Client: The surface my nanobody covers on bacteriohemerythrin from Plebeiobacterium is largely helical, with lysines and acidic residues lying among hydrophobic ones.

The target is: MAIIKWNESYNLNIKIIDEQHKKLVDMINEFYLEIQNKSSNELIGDLIKKMKEYISFHFKTEEELLERSGYKNLLEHKVKHKEFTDKVANLEERFLNGRMVLSFEITNFLKDWLITHIQKSDKDYVSSVLN

The starting nanobody is: QVQLVESGGGSVQAGGSLRLSCAASGRTFDDDVFAWFRQAPGKERENVAVIFSDGSGPYYAESVKGRFTISRDNAKNTVYLQMNSLKPEDTAVYYCAARPLSSSYRARDEDAYYWGQGTQVTVSS

Modelled complex:
């Protein structure tokens, strides 16, 4: 069962960004599923690593787009990206060192952050990008 | 709980320099993101500079890049904004702001900055 169902309100109508957001949703849903299935620490650790790498890739893509568009709130957008990236890196580090027991609190955090960020922060930049 | 107190504001002629200070108290300084925001009359508050606890950044708004420098002194629990080559359009109330980097993975308000009282900077032509 998926923790996130794609909603039309998540579409920004910026093709590359919408595609990458859908990929992130798929990765969070897979992570939730494998936690639910009590999968091995090796498998779950690999999923966290893949999410971390894709998040960094996605944020770089988005920030480059925003810079080219002249988006006036780019600085605050970068701050939110950095904070989340650091939390995911911290999650990975604590999990791999045995200092974290994964729970659905973690998957709810990832879900809530992503959806709120799309609907609030990302929506703010759409007019700058699409003109 | 964090308390932020700005100082160093004032009036200066265009081309001049000012250094703002923000003293932080109430909790460890090492885990916070610090920022300077400014608000000109009739305008929305804007982020002008950010510094992260891990030394990454600093980040600057395009309008101040090359002229402003944010720095932090962990021993004094203080954040600075060095403002050089000031222009009349830099006139604003400047706010120091901090956001804790929580290790918690609970949903929280991502707009929850702690704010100082603000310090006026006036740049005359």
């Amino acid at each position: 069962m998926a923790i996130i169902k794609w909603n039309e309100s998540y579409n920004l109508n910026i093709k590359i960004i919408d595609e990458q957001h859908k990929k992130l949703v798929d990765m969070i849903n897979e992570f939730y599923l494998e936690i639910q299935n009590k999968s091995s620490n090796e498998l779950i650790g690999d999923l966290i690593k893949k999410m971390k790498e894709y998040i960094s890739f996605h944020f770089k893509t988005e920030e480059e787009l925003l810079e080219r568009s002249g988006y006036k709130n780019l600085l605050e957008h970068k701050v939110k990206h950095k904070e989340f990236t650091d939390k995911v890196a911290n999650l990975e580090e604590r999990f791999l060192n045995g200092r974290m027991v994964l729970s659905f609190e973690i998957t709810n955090f990832l879900k809530d952050w992503l959806i709120t960020h799309i609907q609030k922060s990302d929506k703010d930049y759409v007019s700058s990008v699409l003109n | 709980q964090v308390q932020l107190v700005e100082s160093g504001g004032g009036s200066v002629q265009a081309g001049g320099s000012l250094r703002l200070s923000c003293a932080a108290s109430g909790r460890t300084f090492d885990d916070d993101v610090f920022a300077w925001f400014r608000q000109a009359p009739g305008k929305e508050r804007e982020n002008v500079a950010v510094i992260f606890s891990d030394g990454s950044g600093p980040y600057y708004a395009e309008s101040v890049k090359g002229r402003f420098t944010i720095s932090r002194d962990n021993a004094k629990n203080t954040v600075y904004l060095q403002m050089n080559s000031l222009k009349p359009e830099d006139t604003a109330v400047y706010y120091c702001a901090a956001r804790p980097l929580s290790s918690s993975y609970r949903a929280r308000d991502e707009d929850a900055y702690y704010w100082g009282q603000g310090t006026q900077v006036t740049v005359s032509s």

How do they meet?

Consultant: The binder's CDR2 lies over target L75, K78, V79 and K82. In CDR3, binder R99 pairs with target E83, and binder Y105 rests against a patch including target L91, I106 and F109. Numbering is sequential along each chain, with no antibody scheme. All structures and outcomes here are computed predictions, with no laboratory measurement behind them.

Client: Round 1 makes S102T and Y113G in the binder. What happens?

Consultant: The pair is predicted to bind worse. Binder Y113 packs against target E76 and hydrogen-bonds to it, and glycine does neither. Position 102 only grazes target K87 either way. The lost tyrosine contact may explain the result, but the substitutions are not tested apart.

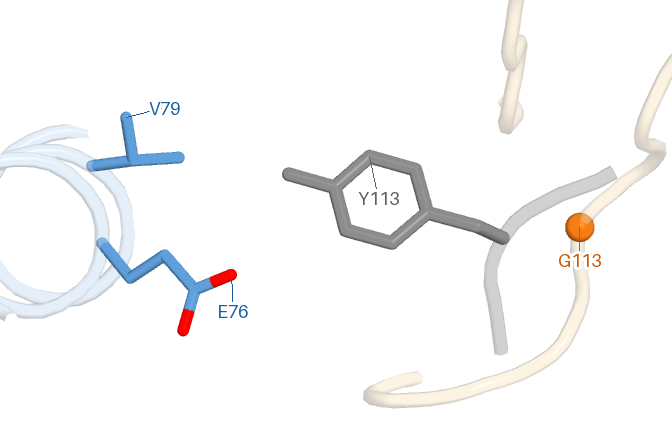
Y113G near target E76 and V79, with the old side chain gray, the new one orange and target residues blue. Throughout, dashed lines are the polar contacts of just the one model drawn; the description keeps to bonds found in a majority of the models.

Client: What about Y59R and R99L in round 2?

Consultant: They bring a large predicted loss, with no reliable placement of the binder. In the starting design, binder Y59 leans on target K78 and binder R99 forms a salt bridge with target E83. Leucine cannot keep that bridge, and arginine at 59 might be repelled by the lysine.

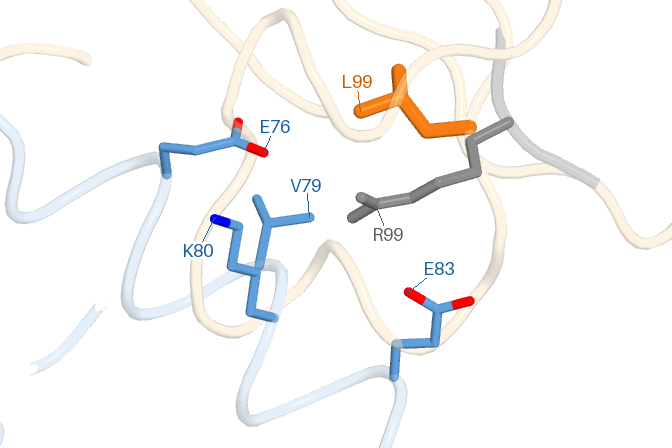
R99L laid onto the earlier pose, with target E76, V79, K80 and E83.

Client: Round 3 tries D54T and S102R.

Consultant: This is disfavored by the calculation. Binder D54 bridges to target K82 while sitting near the like-charged target D86; threonine hardly reaches either. Arginine at 102 still only brushes target K87. Perhaps losing the bridge costs more than easing the repulsion saves.

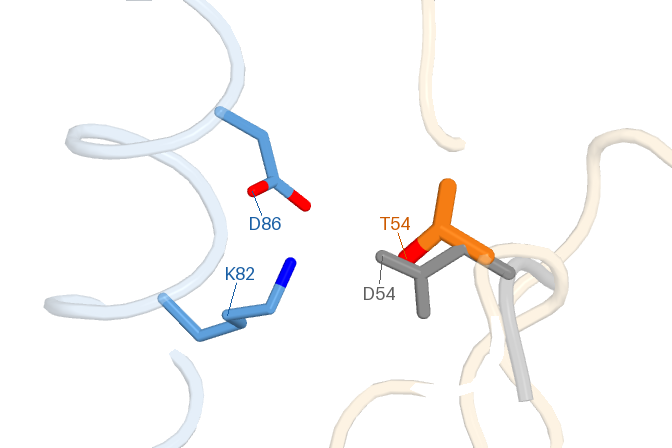
D54T beside target K82 and D86.

Client: And round 4, with F52L, D54W, R99E and Y105D?

Consultant: Binding is predicted to weaken greatly, and no dependable pose emerges. The binder gives up the side chains that bridge to target K82 and E83, and the ring lying on target V79. Aspartate at 105 would also bring charge to a hydrophobic patch. Any of these could contribute.

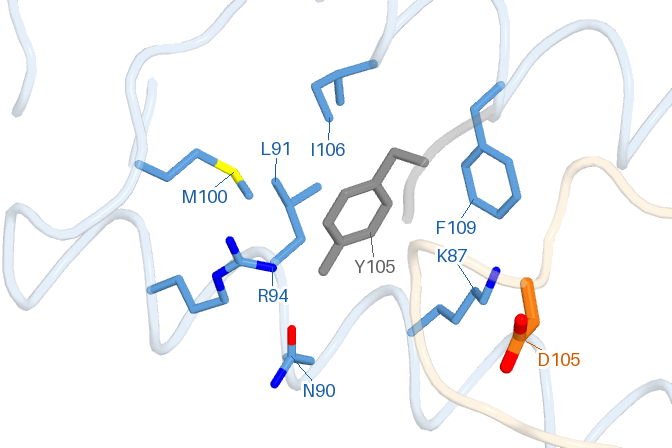
Y105D laid onto the earlier pose, with target residues including K87, L91, I106 and F109.

Client: Round 5 pairs F52V with S56K.

Consultant: The calculation strongly disfavors them and leaves the pose uncertain. Binder F52 normally covers target V79 and K82, and binder S56 hydrogen-bonds to that lysine. Valine may be too short to replace the ring, while a new lysine would face its own charge.

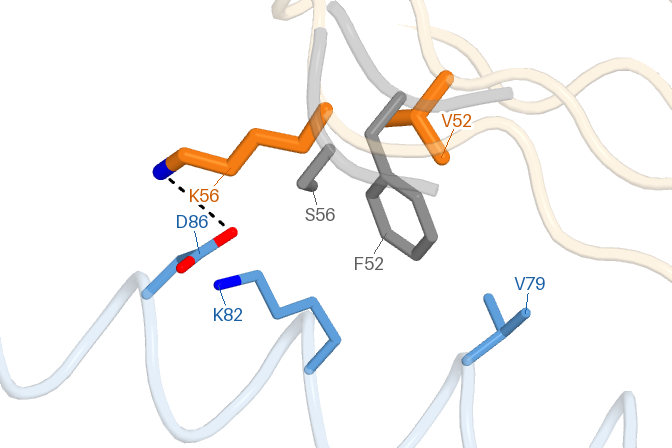
S56K and F52V with target V79, K82 and D86.

Client: How do S102M and Y105F fare in round 6?

Consultant: They give a predicted gain and are carried forward. Where serine scarcely met the target, binder M102 packs against target E83, K87 and F109, with a backbone hydrogen bond to K87. Binder F105 keeps the tyrosine's packing but drops its hydrogen bonds to target N90 and L91. Binder R108 and E110 also gain salt bridges to target E83 and K80, respectively. Methionine's reach plausibly helps, though neither substitution is isolated.

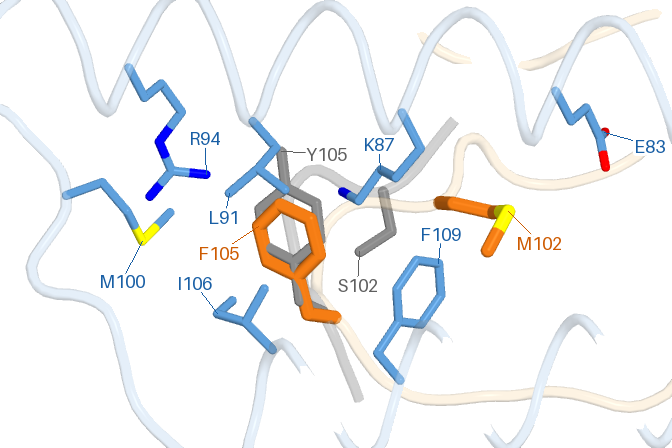
Y105F and S102M with target residues including E83, K87, L91 and F109.

Client: Round 7 adds R106W and Y113N to that design.

Consultant: It is predicted to bind far worse, with no trustworthy pose. Tryptophan cannot maintain binder R106's salt bridge to target E105, and asparagine may be too short for binder Y113's hydrogen bond to target E76.

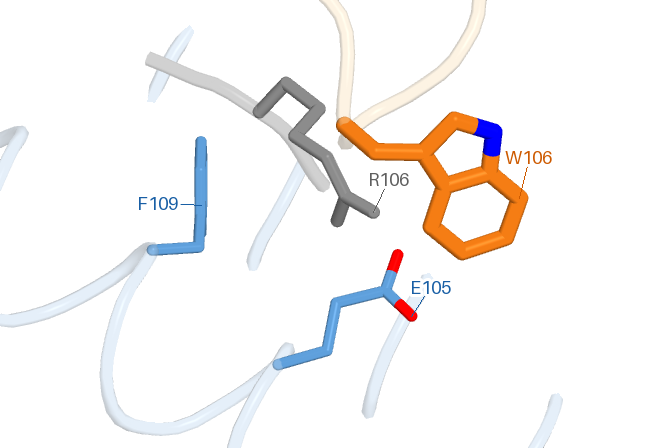
R106W laid onto the earlier pose, near target E105 and F109.

Client: What do R99K and S104A do in round 8?

Consultant: They produce a large predicted loss, and the binder's position becomes uncertain. Lysine keeps the charge that pairs with target E83, and alanine could in principle keep serine's backbone hydrogen bond to target K87. Arginine's broad, forked tip may matter, but the old contacts do not readily explain so large a drop.

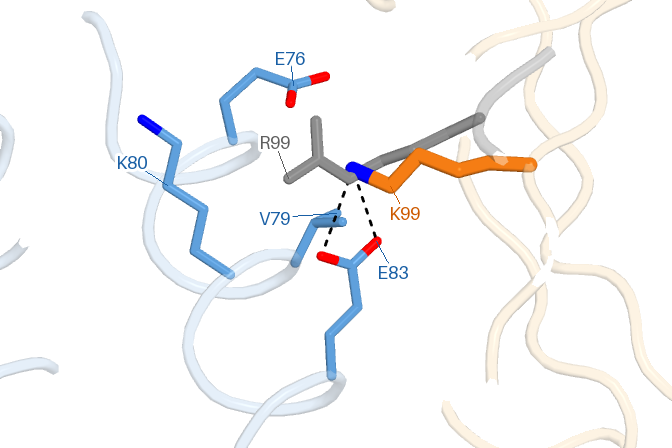
R99K with target E76, V79, K80 and E83.

Client: Round 9 brings F52W and E110R.

Consultant: These are predicted to weaken binding. Tryptophan covers target V79 and K82 as phenylalanine does. Arginine at 110, however, loses the salt bridge to target K80 and a hydrogen bond to target S121, and binder R108's bridge to target E83 goes too. The charge reversal looks the likelier cause.

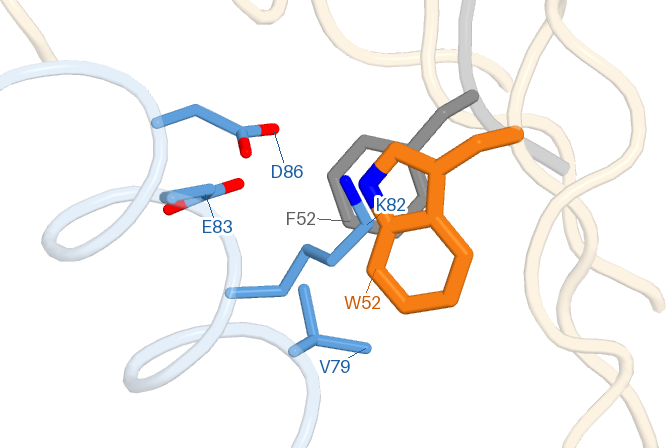
F52W with target V79, K82, E83 and D86.

Client: And R106Y with E110Q in round 10?

Consultant: That variant is strongly disfavored by the calculation, with no clear bound arrangement. Both substitutions remove a charge from a salt bridge, one with target E105 and the other with target K80, which may account for it.

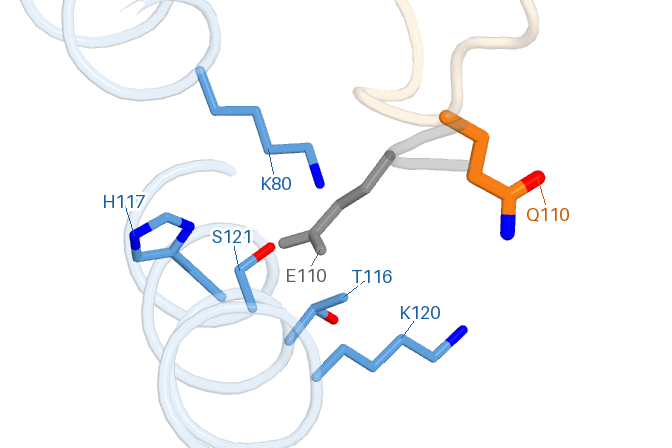
E110Q laid onto the earlier pose, with target residues including K80 and S121.

Client: Round 11 combines S56R, S104P, R106Y and E110R.

Consultant: The result is a predicted loss. Binder R56 reaches target D86 for a salt bridge, but crowds the positive target K82, serine's former partner. Proline loses the backbone hydrogen bond to target K87, and the bridges from binder 106 and 110 disappear. The new pairings apparently fail to compensate.

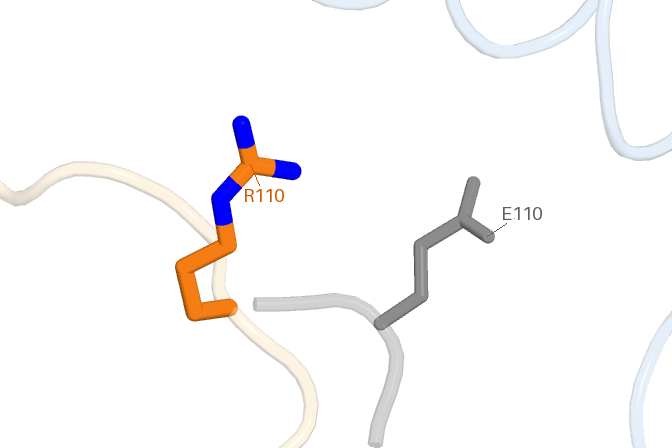
E110R with the old binder laid onto the new pose and no target residue close enough to draw.

Client: What of V33W, S56M, Y59F and Y113V in round 12?

Consultant: Predicted binding is much worse, and the pose cannot be trusted. Methionine and valine forfeit the hydroxyls of residues that hydrogen-bond to target K82 and E76. Phenylalanine keeps the ring that touches target L75, while tryptophan adds bulk at a position with no steady contact. Their effects cannot be separated.

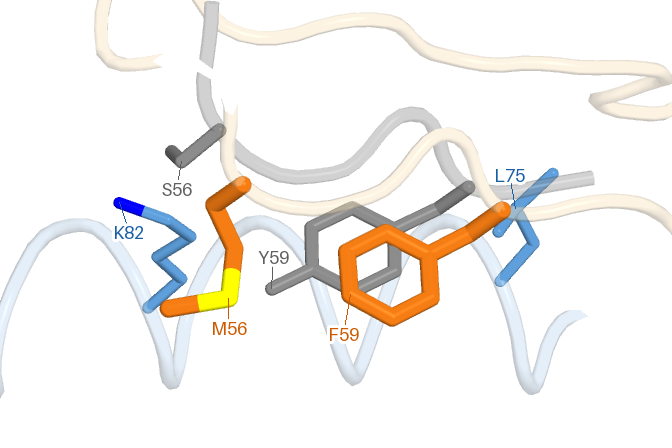
S56M and Y59F with target L75 and K82.

Client: Round 13 makes R99N, M102H, S103I and R108T.

Consultant: A large predicted loss follows, and the binder shifts. Its N99 still hydrogen-bonds to target E83, but both arginine salt bridges to that residue are gone. Histidine abandons methionine's packing and, like the isoleucine, merely skims target R94. Loss of the grip around target E83 may underlie the shift.

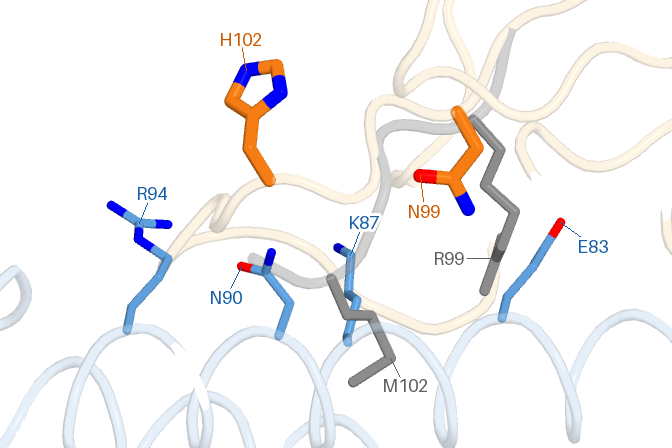
M102H and R99N with target E83, K87, N90 and R94, the old binder laid onto the new pose.

Client: How about R106Y and Y113H in round 14?

Consultant: They are predicted to weaken binding sharply. Neither new side chain holds a steady contact, so the links to target E105 and E76 vanish. Binder E110 also lets go of target K80, suggesting that the disturbance spreads along CDR3.

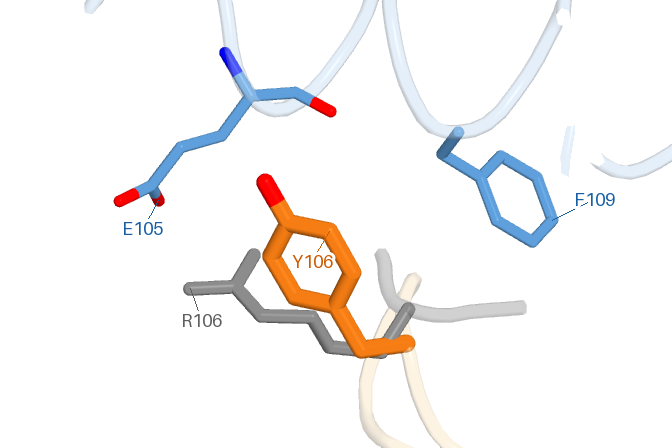
R106Y near target E105 and F109.

Client: Round 15 tries V33N and S103R.

Consultant: The calculation favors this pair, which joins S102M and Y105F in the best design so far. The contacts do not explain why. Binder 33, in CDR1, has no steady partner before or after, and binder R103 only brushes target K87 and R94. Binder R106 even loses its bridge to target E105, so that bridge appears dispensable.

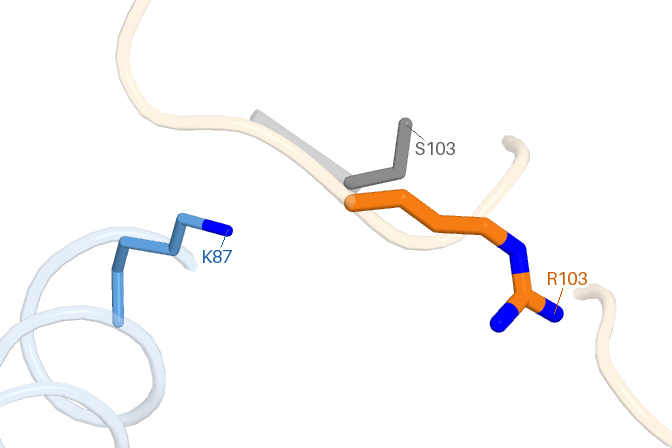
S103R near target K87.

Client: From there, round 16 makes R106N and Y113T.

Consultant: That design is predicted to bind worse. Binder R106 now only grazes target F109, so asparagine has little contact to lose. Threonine gives up tyrosine's packing and hydrogen bond with target E76, and nothing replaces them, which may be the greater cost.

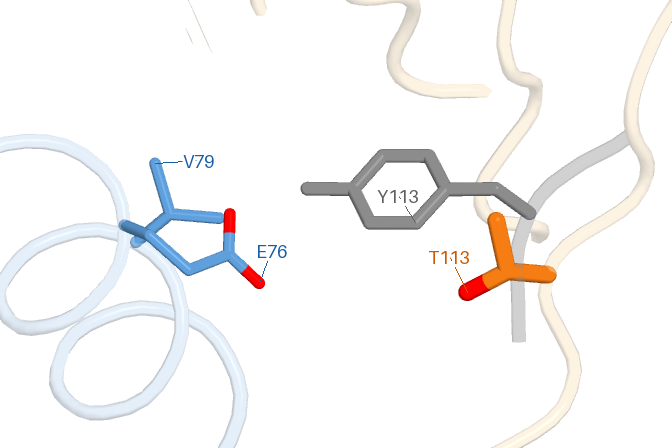
Y113T near target E76 and V79.

Client: And V50A with F105S in round 17?

Consultant: Together they give a predicted loss. Alanine barely reaches target L75 and V79, which valine covers. Serine keeps only target F109 from the ring's contacts with target K87, L91, M100, I106 and F109. Both probably leave hydrophobic surface poorly covered.

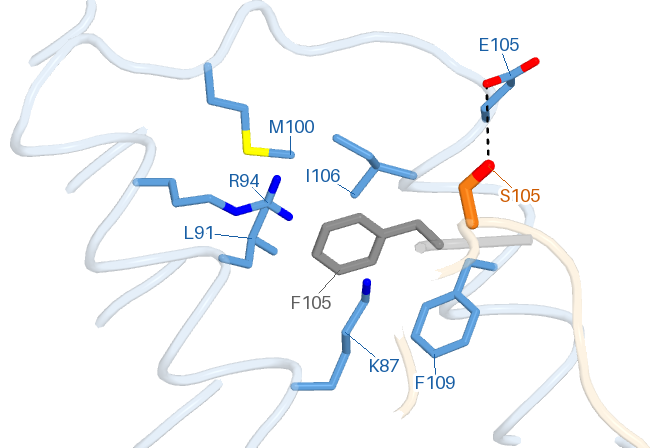
F105S with target residues including K87, L91, M100, I106 and F109.

Client: Round 18 combines G57T, L101P, S104V and Y113M.

Consultant: These are predicted to strengthen binding and are kept. Binder V104 trades serine's backbone hydrogen bond to target K87 for packing on target L91, E105, I106 and F109, while binder F105 leaves target K87 and L91. Binder 57 and 101 make no steady contact before or after, and binder M113 hardly touches target E76, so tyrosine there is not essential. Elsewhere, binder N33 gains a hydrogen bond to target E83, and binder E44 a salt bridge to target K72. Valine's fit to the hydrophobic patch is a plausible reason, but the credit belongs to the group.

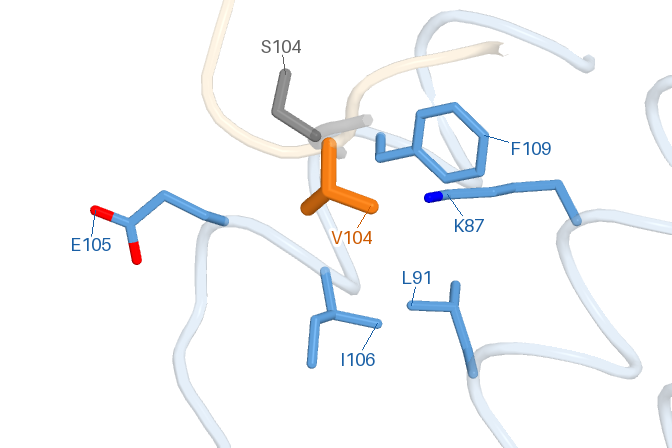
S104V with target K87, L91, E105, I106 and F109, the old binder laid onto the new pose.

Client: Which design is best overall?

Consultant: The one from round 18, predicted to bind far better than the start. It carries V33N, G57T, L101P, S102M, S103R, S104V, Y105F and Y113M.

Its sequence is: QVQLVESGGGSVQAGGSLRLSCAASGRTFDDDNFAWFRQAPGKERENVAVIFSDGSTPYYAESVKGRFTISRDNAKNTVYLQMNSLKPEDTAVYYCAARPPMRVFRARDEDAMYWGQGTQVTVSS

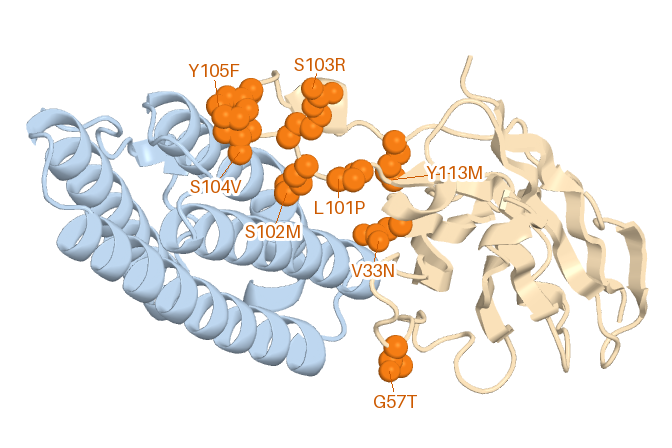
The final complex, with the target pale blue, the binder pale orange and side chains that differ from the start as orange spheres.

Client: So what does this target want from a binder?

Consultant: The predictions favor hydrophobic packing bordered by matched charges. In CDR3, that means methionine at 102, reaching target F84, F109 and W113, and valine at 104 against target L91, I106 and F109, with phenylalanine alongside at 105. They favor arginine at binder 99, bridging target E76 and E83, with binder N33 also bonding to E83.

In CDR2, they favor hydrophobic V50 and aromatic F52 and Y59 around target V79, with the binder's acidic D54 and small, polar S56 holding target K82. The binder's framework contributes too, through E44 to target K72 and N47 to target E76.

They disfavor variants that replace binder R99, even with lysine, put positive charges beside target K80 or K82, or place small polar residues at binder 105. Replacing binder Y113 usually accompanies a predicted loss, the exception being methionine in a design that gains contacts elsewhere. Since every round changes several residues, these preferences for single positions remain inferences.